# A minibinder against a Mesorhizobium S1 motif protein

The starting design is an 80-residue minibinder that rests a helix, several strands and their loops against an S1 motif domain-containing protein from Mesorhizobium. All structures and binding outcomes here are computed predictions, and none comes from an assay.

Target sequence: MAWEIADINIGDEVAITVTVLKLLDDGRASVSIPSYGFPHSIPAPKKSKPGDELQLTGEVTRVDEENRKVTVKAGGLITVDADTIIDWTPVRRKKMSLRDEAD

Starting design: ETAEELVEKAKNSGKPITITEEQAPLLAREYGAEPLSKAYVKEIPPDNIANIYSLGKIDGKNIYVFFDEKTETYKLKVVN

Co-folded model of the target and the binder:
């Protein structure tokens, strides 16, 4: 299903693909985030290795439609290009469904 | 504010200062950023902390950045 940055709202949930850089001692992995120049750490499967791809899911806190950037809260605040988002769950869909049902 | 100005501000404050998600990459570019296990940083309490990073040392003092989940902000701290 196609979506556009204009459809993304604050409070929606999005996912991006990140790449494992190295493992940490506490069950987390340092990952590279596309378009964001600050490393991030997330919980990772114990058999993860450098070069593996993981999915990072977070809540949208800001949308910059003009520059096509989305800021996501996921153990940090990260600003990514909209083109890097691989999945999107709109919070509005659940509210609209409840309204329709009540009619 | 530059990365150097932010570090000097945190050093003079003696406590964590709030930085933005745009400022964190500036600091990483200037100093580097190494993610740490929370168990290894005694100077920063682990409660409500998602990620901790070492940015190395300046004047014999450690530079840390961490994300505080309670305030939902990055913090910069310089400690002895």
């Amino acid at each position: 299903m196609a979506w556009e940055i204009a459809d993304i709202n604050i409070g929606d949930e999005v996912a991006i693909t990140v790449t494992v850089l190295k493992l940490l001692d506490d069950g987390r992995a340092s990952v590279s985030i596309p378009s964001y120049g600050f490393p991030h750490s997330i919980p990772a499967p114990k058999k993860s290795k450098p070069g593996d791809e993981l999915q990072l899911t977070g809540e949208v806190t800001r949308v910059d439609e003009e520059n096509r950037k989305v800021t996501v809260k996921a153990g940090g605040l990260i600003t990514v290009d909209a083109d890097t988002i691989i999945d999107w769950t709109p919070v509005r869909r659940k509210k609209m469904s409840l309204r329709d049902e009540a009619d | 504010e530059t990365a150097e100005e932010l570090v000097e501000k945190a050093k003079n404050s003696g406590k964590p200062i709030t930085i933005t998600e745009e400022q964190a990459p500036l600091l990483a570019r200037e100093y580097g950023a190494e993610p740490l296990s929370k168990a290894y940083v005694k100077e920063i309490p682990p409660d409500n902390i998602a990620n901790i990073y070492s940015l190395g040392k300046i004047d014999g003092k450690n530079i840390y950045v961490f994300f505080d989940e309670k305030t939902e902000t990055y913090k910069l701290k310089v400690v002895n």

The binder's second helix sits by target Tyr36, Phe38 and Arg62. Its strands meet the target's Phe38 to Ser41 and Lys73 to Leu77 stretches, and a long loop reaches toward target Asp25. Each step mutates the best binder so far, called the reference, and is compared with it. Mutations carry forward only when a variant becomes the new reference.

## The second helix and surrounding contacts

Step 1 combines p.Pro25Gln and p.Ala50Pro. Binder Pro25 lies against target Tyr36, Gly37 and Phe38, while Ala50 touches target Gly75 and hydrogen-bonds through its backbone to target Arg28. The pair is worth a look because it hardly moves predicted binding. Gln25 trades the wider packing for contact and a hydrogen bond with Tyr36, perhaps an even exchange, and Pro50 keeps the alanine's contacts.

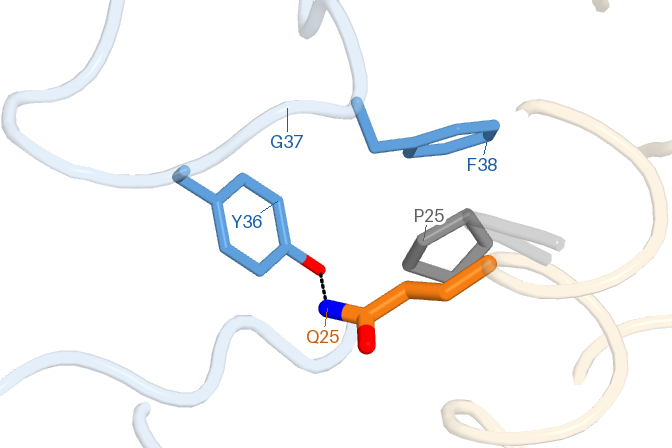
Binder p.Pro25Gln beside target Tyr36, Gly37 and Phe38, with the old side chain gray, the new one orange and target residues blue. In every panel, a dashed line is a polar contact in that particular model; the description keeps to bonds found in a majority of the models.

Step 2 pairs p.Pro25Gln with p.Ser37Asn, at a loop serine that grazes target Asp25 and Asp26. The variant keeps its predicted affinity. Asn37 hydrogen-bonds to Asp25 and rests on Asp26, but binder Gln25 touches only target Tyr36, so gains and losses may cancel.

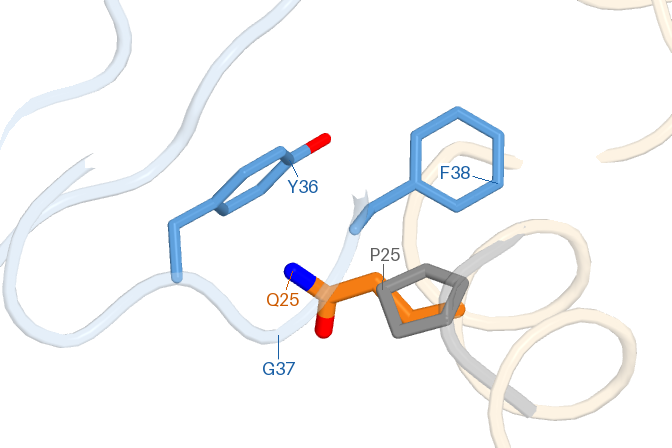
Binder p.Pro25Gln with target Tyr36, Gly37 and Phe38.

Step 3 makes p.Glu21Asp, p.Ala50Ser and p.Phe67Tyr. Glu21 forms a salt bridge with target Arg62, Ala50 bonds to target Arg28, and Phe67 covers target Gly75, Gly76 and Leu77. The computed outcome is no real change in binding. Asp21 keeps the bridge, Tyr67 covers the same patch, and Ser50 bonds to the Gly75 backbone instead. Retaining the acid and the ring probably limits the effect.

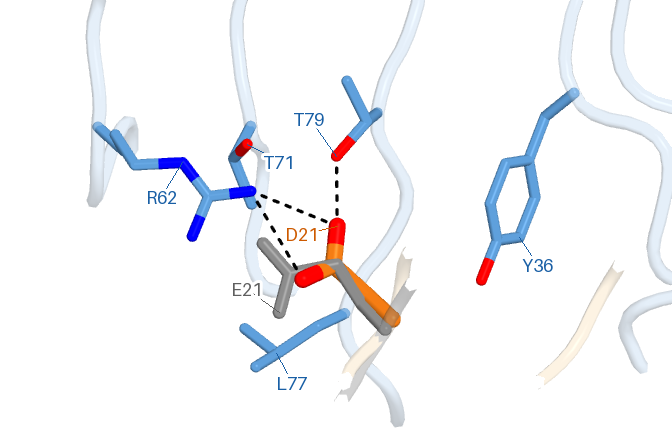
Binder p.Glu21Asp near target Tyr36, Arg62, Leu77 and Thr79.

Step 4 makes p.Ala50Tyr, p.Asn51His and p.Tyr74Trp. Ala50 bonds to target Arg28, Asn51 to target Arg28, Ser41 and Gly75, and Tyr74 to the backbone of target Leu77. If you make all three, predicted binding stays put. Positions 50 and 51 lose their hydrogen bonds, while Trp74 keeps its own and adds packing against target Phe38 and His40, which may compensate.

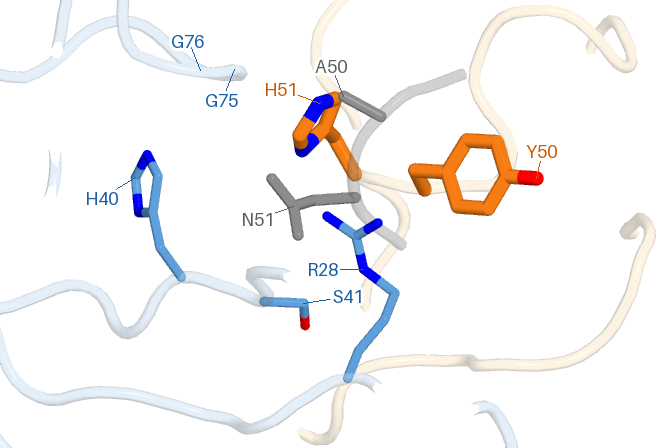
Binder p.Asn51His and p.Ala50Tyr near target Arg28, Ser41 and Gly75.

Step 5 combines p.Glu21Asp with p.Pro35Phe and p.Ser37Lys. In the binder's loop, Pro35 rests on target Ser30 and Pro39, and Ser37 skims target Asp25. Modelled binding parallels the reference. Phe35 shifts to target Leu24 and Ser41, and Lys37 pairs with Asp25, but Asp21 lacks the bridge to target Arg62. One salt bridge may simply replace another.

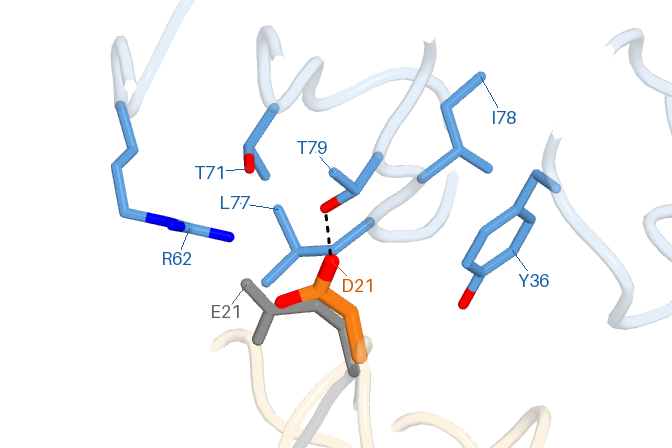
Binder p.Glu21Asp among target Tyr36, Arg62, Leu77 and Thr79.

Step 6 tries p.Glu21Leu, at the partner of target Arg62, and p.Ala33Ser, at a loop alanine lying on target Phe38 and Pro39. Predicted affinity is maintained. Leu21 loses the salt bridge but still contacts target Tyr36 and Leu77, while Ser33 only brushes its neighbors. The charge at position 21 seems dispensable in this setting.

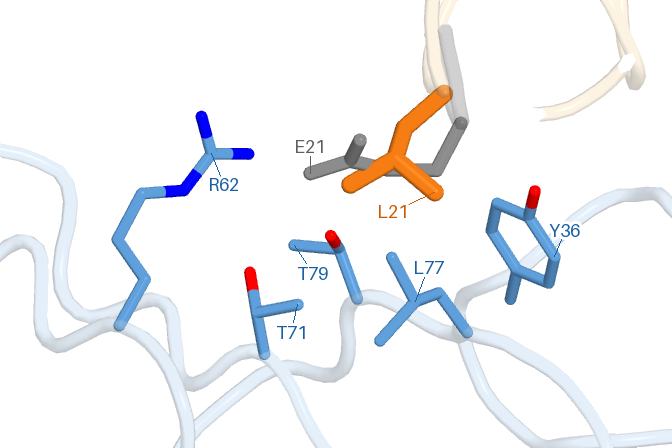
Binder p.Glu21Leu beside target Tyr36, Arg62 and Leu77.

## The long loop and the surface around target Phe38

Step 7 makes p.Leu36Phe and p.Tyr40Leu. Leu36 just reaches target Leu24, and Tyr40 leans on and hydrogen-bonds to target Asp25. This pair is informative because expected binding scarcely changes. Neither new residue holds a steady target contact, suggesting that this design can spare the tyrosine's bond.

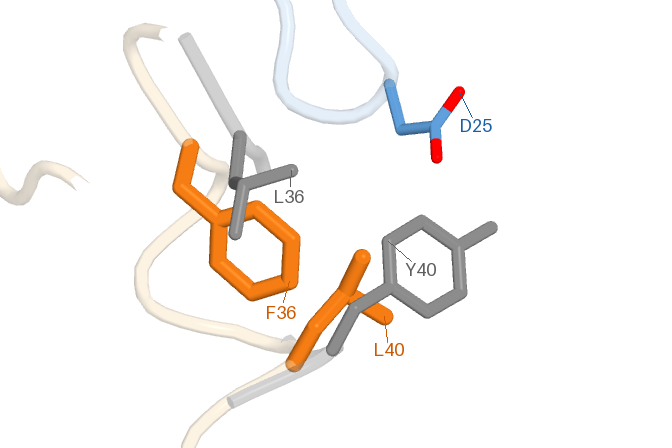
Binder p.Tyr40Leu and p.Leu36Phe with target Asp25.

Step 8 joins p.Glu21Asp to p.Tyr53Phe. Tyr53, on the binder's second strand, lies across target Phe38, Pro39 and His40 and bonds to the Pro39 backbone. The variant gains predicted affinity and becomes the reference. Phe53 keeps the packing without that bond, while Asp21 loses the bridge to target Arg62 in this model and bonds to target Thr79.

A partly buried hydroxyl must shed water, and its hydrogen bond may not repay that cost. The earlier neutral variants containing Asp21 point toward Phe53 as the cause, but neither mutation is tested alone.

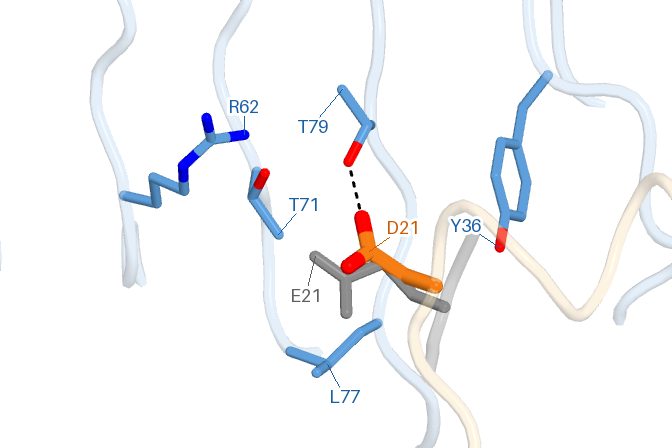
Binder p.Glu21Asp with target Tyr36, Arg62, Leu77 and Thr79.

Step 9 makes p.Glu22Asn and p.Glu72Ile. Glu22 now only grazes target Arg62, while Glu72, on the fourth strand, packs and forms a salt bridge with target Lys73. The outcome is essentially unchanged predicted binding. Asn22 stays marginal and Ile72 still touches Lys73, so nonpolar contact may stand in for the charge pair.

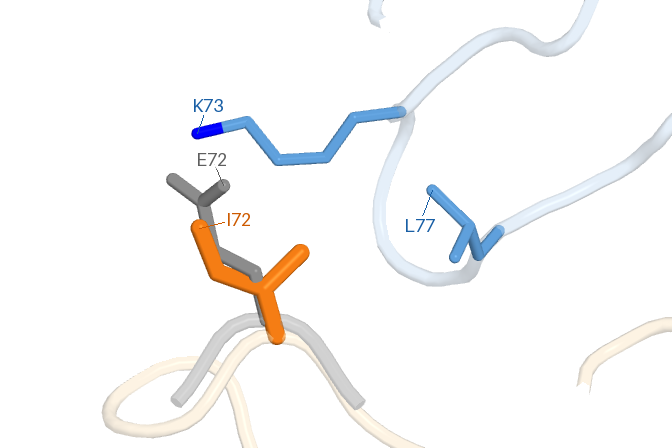
Binder p.Glu72Ile beside target Lys73 and Leu77.

Step 10 combines p.Ala24Glu and p.Asn51Thr. Ala24 sits on target Phe38, and Asn51 bonds to target Arg28, Ser41 and Gly75. If you make these mutations, predicted binding goes down. Glu24 keeps the Phe38 contact and bonds to target Tyr36, but Thr51 makes none of the asparagine's bonds. Either that loss or a charge beside an aromatic patch could be responsible.

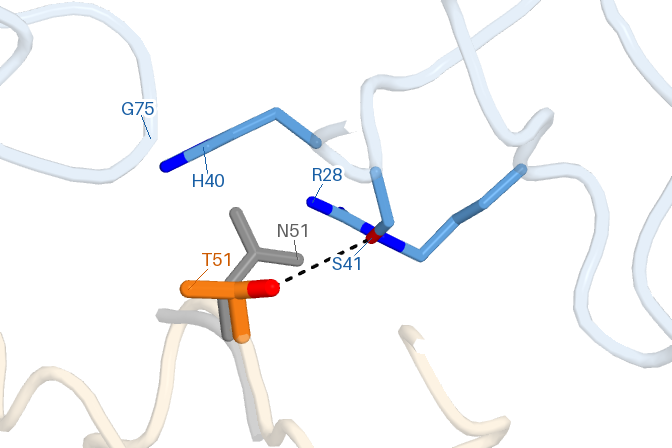
Binder p.Asn51Thr near target Arg28, Ser41 and Gly75.

Step 11 makes p.Ala24Leu, p.Pro35Thr and p.Glu72Asp, at residues touching target Phe38, Pro39 and Lys73 respectively. Modelled binding outperforms the reference by a wide margin, and all three carry forward. Binder Leu24 stays on Phe38, Thr35 makes only glancing contacts, and Asp72 keeps the salt bridge. No new contact explains the size of the gain, though leucine plausibly buries more of the Phe38 ring than alanine can.

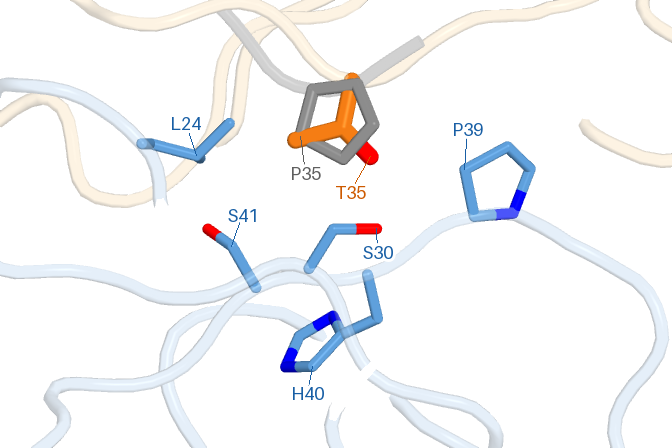
Binder p.Pro35Thr among target Leu24, Ser30, Pro39, His40 and Ser41.

## The target's glycine loop and aromatic patch

Step 12 tries p.Ala33Tyr and p.Phe67Asn. Ala33 fits against target Phe38 and Pro39, and Phe67, on the third strand, covers target Gly75 to Leu77. Predicted affinity decreases sharply against the new reference. Tyr33 retains only Pro39, and Asn67 hardly reaches the glycines. Glycines leave backbone exposed for a flat ring to cover, so a small polar residue probably suits them poorly. The bulk at position 33 may also cost something.

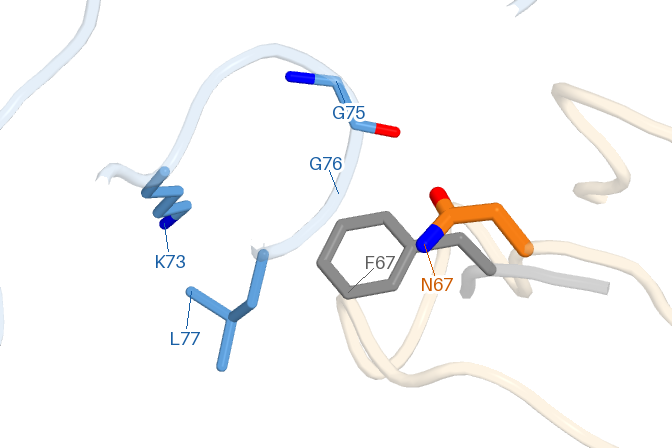
Binder p.Phe67Asn beside target Lys73, Gly75, Gly76 and Leu77.

Step 13 pairs p.Asn51Gly with p.Phe67Met, changing the residue bonded to target Ser41 and Gly75 and the ring over the glycine loop. The pair deserves a look because it greatly impairs predicted binding. Gly51 loses the hydrogen bonds, and Met67 touches only target Gly76. A flexible chain may be a poor substitute for the ring, and glycine may also loosen the binder's strand.

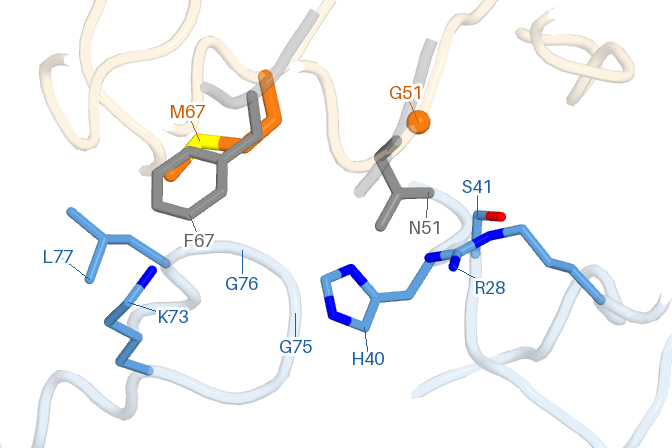
Binder p.Phe67Met and p.Asn51Gly near target Ser41, Gly75, Gly76 and Leu77.

Step 14 makes p.Leu24Ala and p.Lys38Met. Binder Leu24 rests on target Phe38, and Lys38 bonds through its backbone to target Asp26. The variant loses a great deal of predicted affinity. Ala24 still touches Phe38, and Met38 keeps the backbone bond. Together with step 11, this suggests that leucine's extra nonpolar surface matters, although removing the lysine's charge near the target's aspartates could contribute.

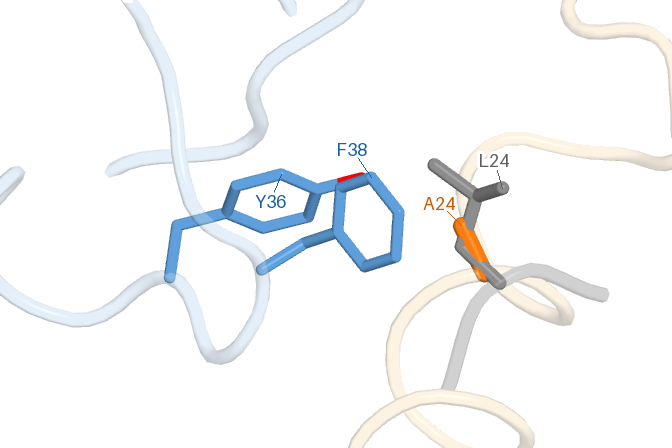
Binder p.Leu24Ala with target Tyr36 and Phe38.

Step 15 combines p.Ala33Tyr with p.Phe67His, again replacing the alanine on target Phe38 and Pro39 and the ring on target Gly75 to Leu77. The outcome is a large loss of predicted binding. The variant cannot be placed reliably on the target, so contacts offer no explanation. Both mutations remain suspects, as both positions also change in step 12.

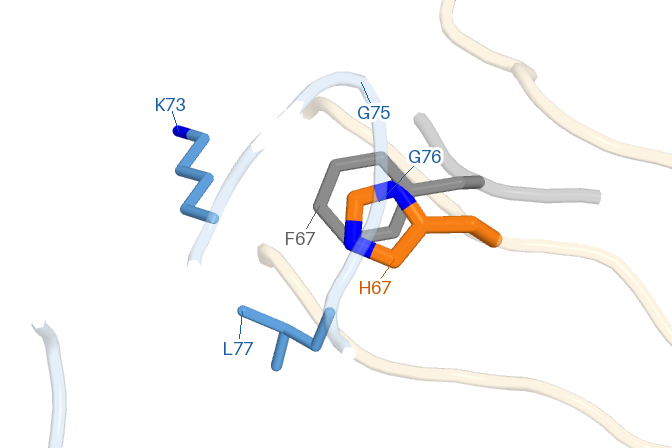
Binder p.Phe67His with target Lys73, Gly75, Gly76 and Leu77.

Step 16 makes p.Ala28Leu and p.Ser37Pro. Ala28 faces target Phe38 from the helix, and Ser37 skims target Leu24 to Asp26. Make both, and computed binding goes down. Pro37 settles against target Leu24 and Asp26. Leu28 touches Phe38, but binder Leu24, Ala33 and Phe53 all lose that ring, suggesting that the larger side chain crowds out its neighbors.

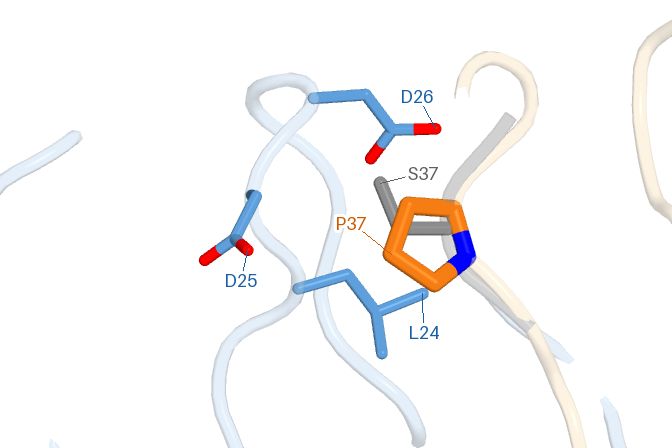
Binder p.Ser37Pro beside target Leu24, Asp25 and Asp26.

Step 17 introduces p.Phe53Trp and p.Asp72Trp. Phe53 spans target Phe38 to His40, and Asp72 pairs with target Lys73. Predicted binding falls far short of the reference. Trp53 exchanges packing on target Pro39 for a bond to its backbone, and Trp72 touches target Thr61 and Lys73 without a salt bridge. Binder Ala50 and Asn51 also lose hydrogen bonding, so the larger rings may disturb the fit nearby.

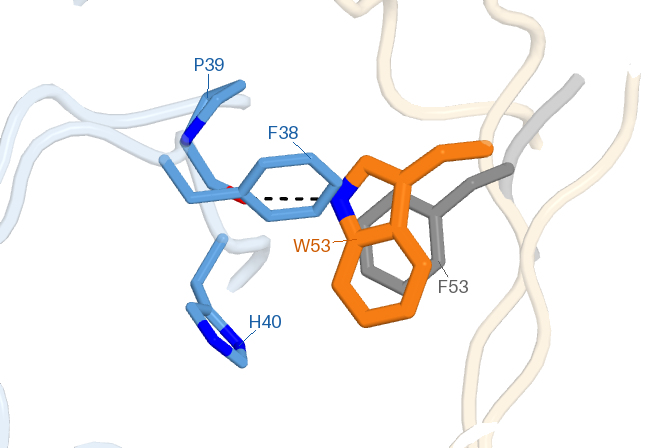
Binder p.Phe53Trp against target Phe38, Pro39 and His40.

## The charged edges

Step 18 makes p.Asp21Glu, p.Tyr40Arg and p.Glu69Arg. In this reference, Asp21 bridges to target Arg62, Tyr40 bonds to target Asp25, and Glu69 grazes target Gly75. Predicted affinity decreases. Glu21 keeps its bridge, Arg40 forms one with Asp25, and Arg69 finds no steady partner. The loss of backbone hydrogen bonds from the binder to target Asp26 and Arg28 may outweigh the added charge pairing.

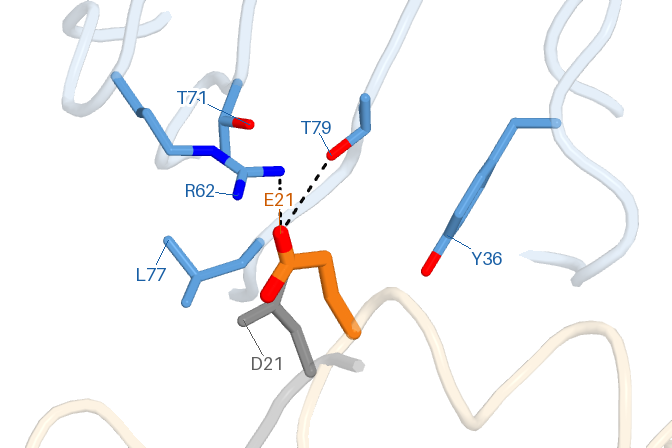
Binder p.Asp21Glu near target Tyr36, Arg62, Leu77 and Thr79.

Step 19 combines p.Leu36Val and p.Ala39Lys in the long loop. Leu36 brushes target Leu24 and Asp26, while Ala39 has no lasting target contact. The pair is worth a look because it improves predicted binding, and it becomes the reference. Val36 makes no steady contact, but Lys39 lies against target Asp25 and bonds to its backbone, and binder Ser37 gains a bond to Asp26. A positive side chain plausibly suits this acidic loop, though valine may help by reshaping the binder's own loop.

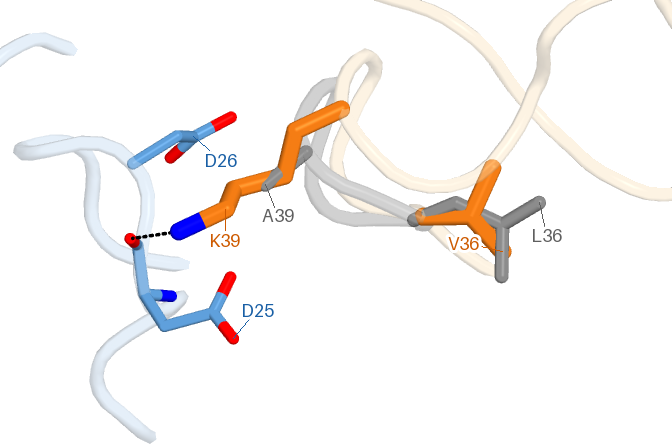
Binder p.Ala39Lys and p.Leu36Val with target Asp25 and Asp26.

## The whole interface

The best design is the one from step 19, carrying p.Glu21Asp, p.Ala24Leu, p.Pro35Thr, p.Leu36Val, p.Ala39Lys, p.Tyr53Phe and p.Glu72Asp. Its predicted binding is far better than the starting design's, and its interface is modelled with confidence.

Final design: ETAEELVEKAKNSGKPITITDEQLPLLAREYGAETVSKKYVKEIPPDNIANIFSLGKIDGKNIYVFFDEKTDTYKLKVVN

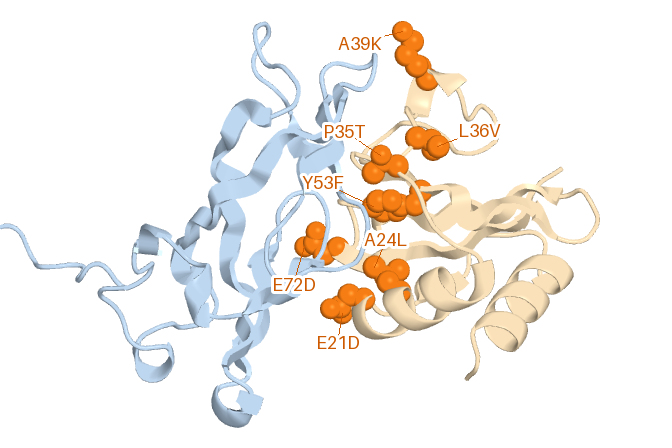
The final complex, with the target pale blue, the binder pale orange and side chains that differ from the start as orange spheres.

The predictions favor a closely fitted nonpolar surface around target Phe38 and Pro39, with leucine at binder position 24, phenylalanine at 53 and small alanines at 28 and 33. Over target Gly75 to Leu77, they favor a six-membered aromatic ring at binder position 67, either phenylalanine or apparently tyrosine.

Around that core, the favored design uses Asn51 to hydrogen-bond to target Ser41 and Gly75, and Ser37, Lys39 and Tyr40 to meet the target's Asp25 and Asp26 loop. Binder Asp21 and Asp72 pair with target Arg62 and Lys73. These polar sites look more negotiable, since some variants lose the bonds at 21, 40, 51 or 72 with little predicted effect.

The predictions disfavor variants that shrink binder position 24, enlarge 28 or 53, put tyrosine at 33, cut 51 down to threonine or glycine, or put asparagine, methionine or histidine at 67. Every one of those mutations comes with another, so treat each warning as an inference.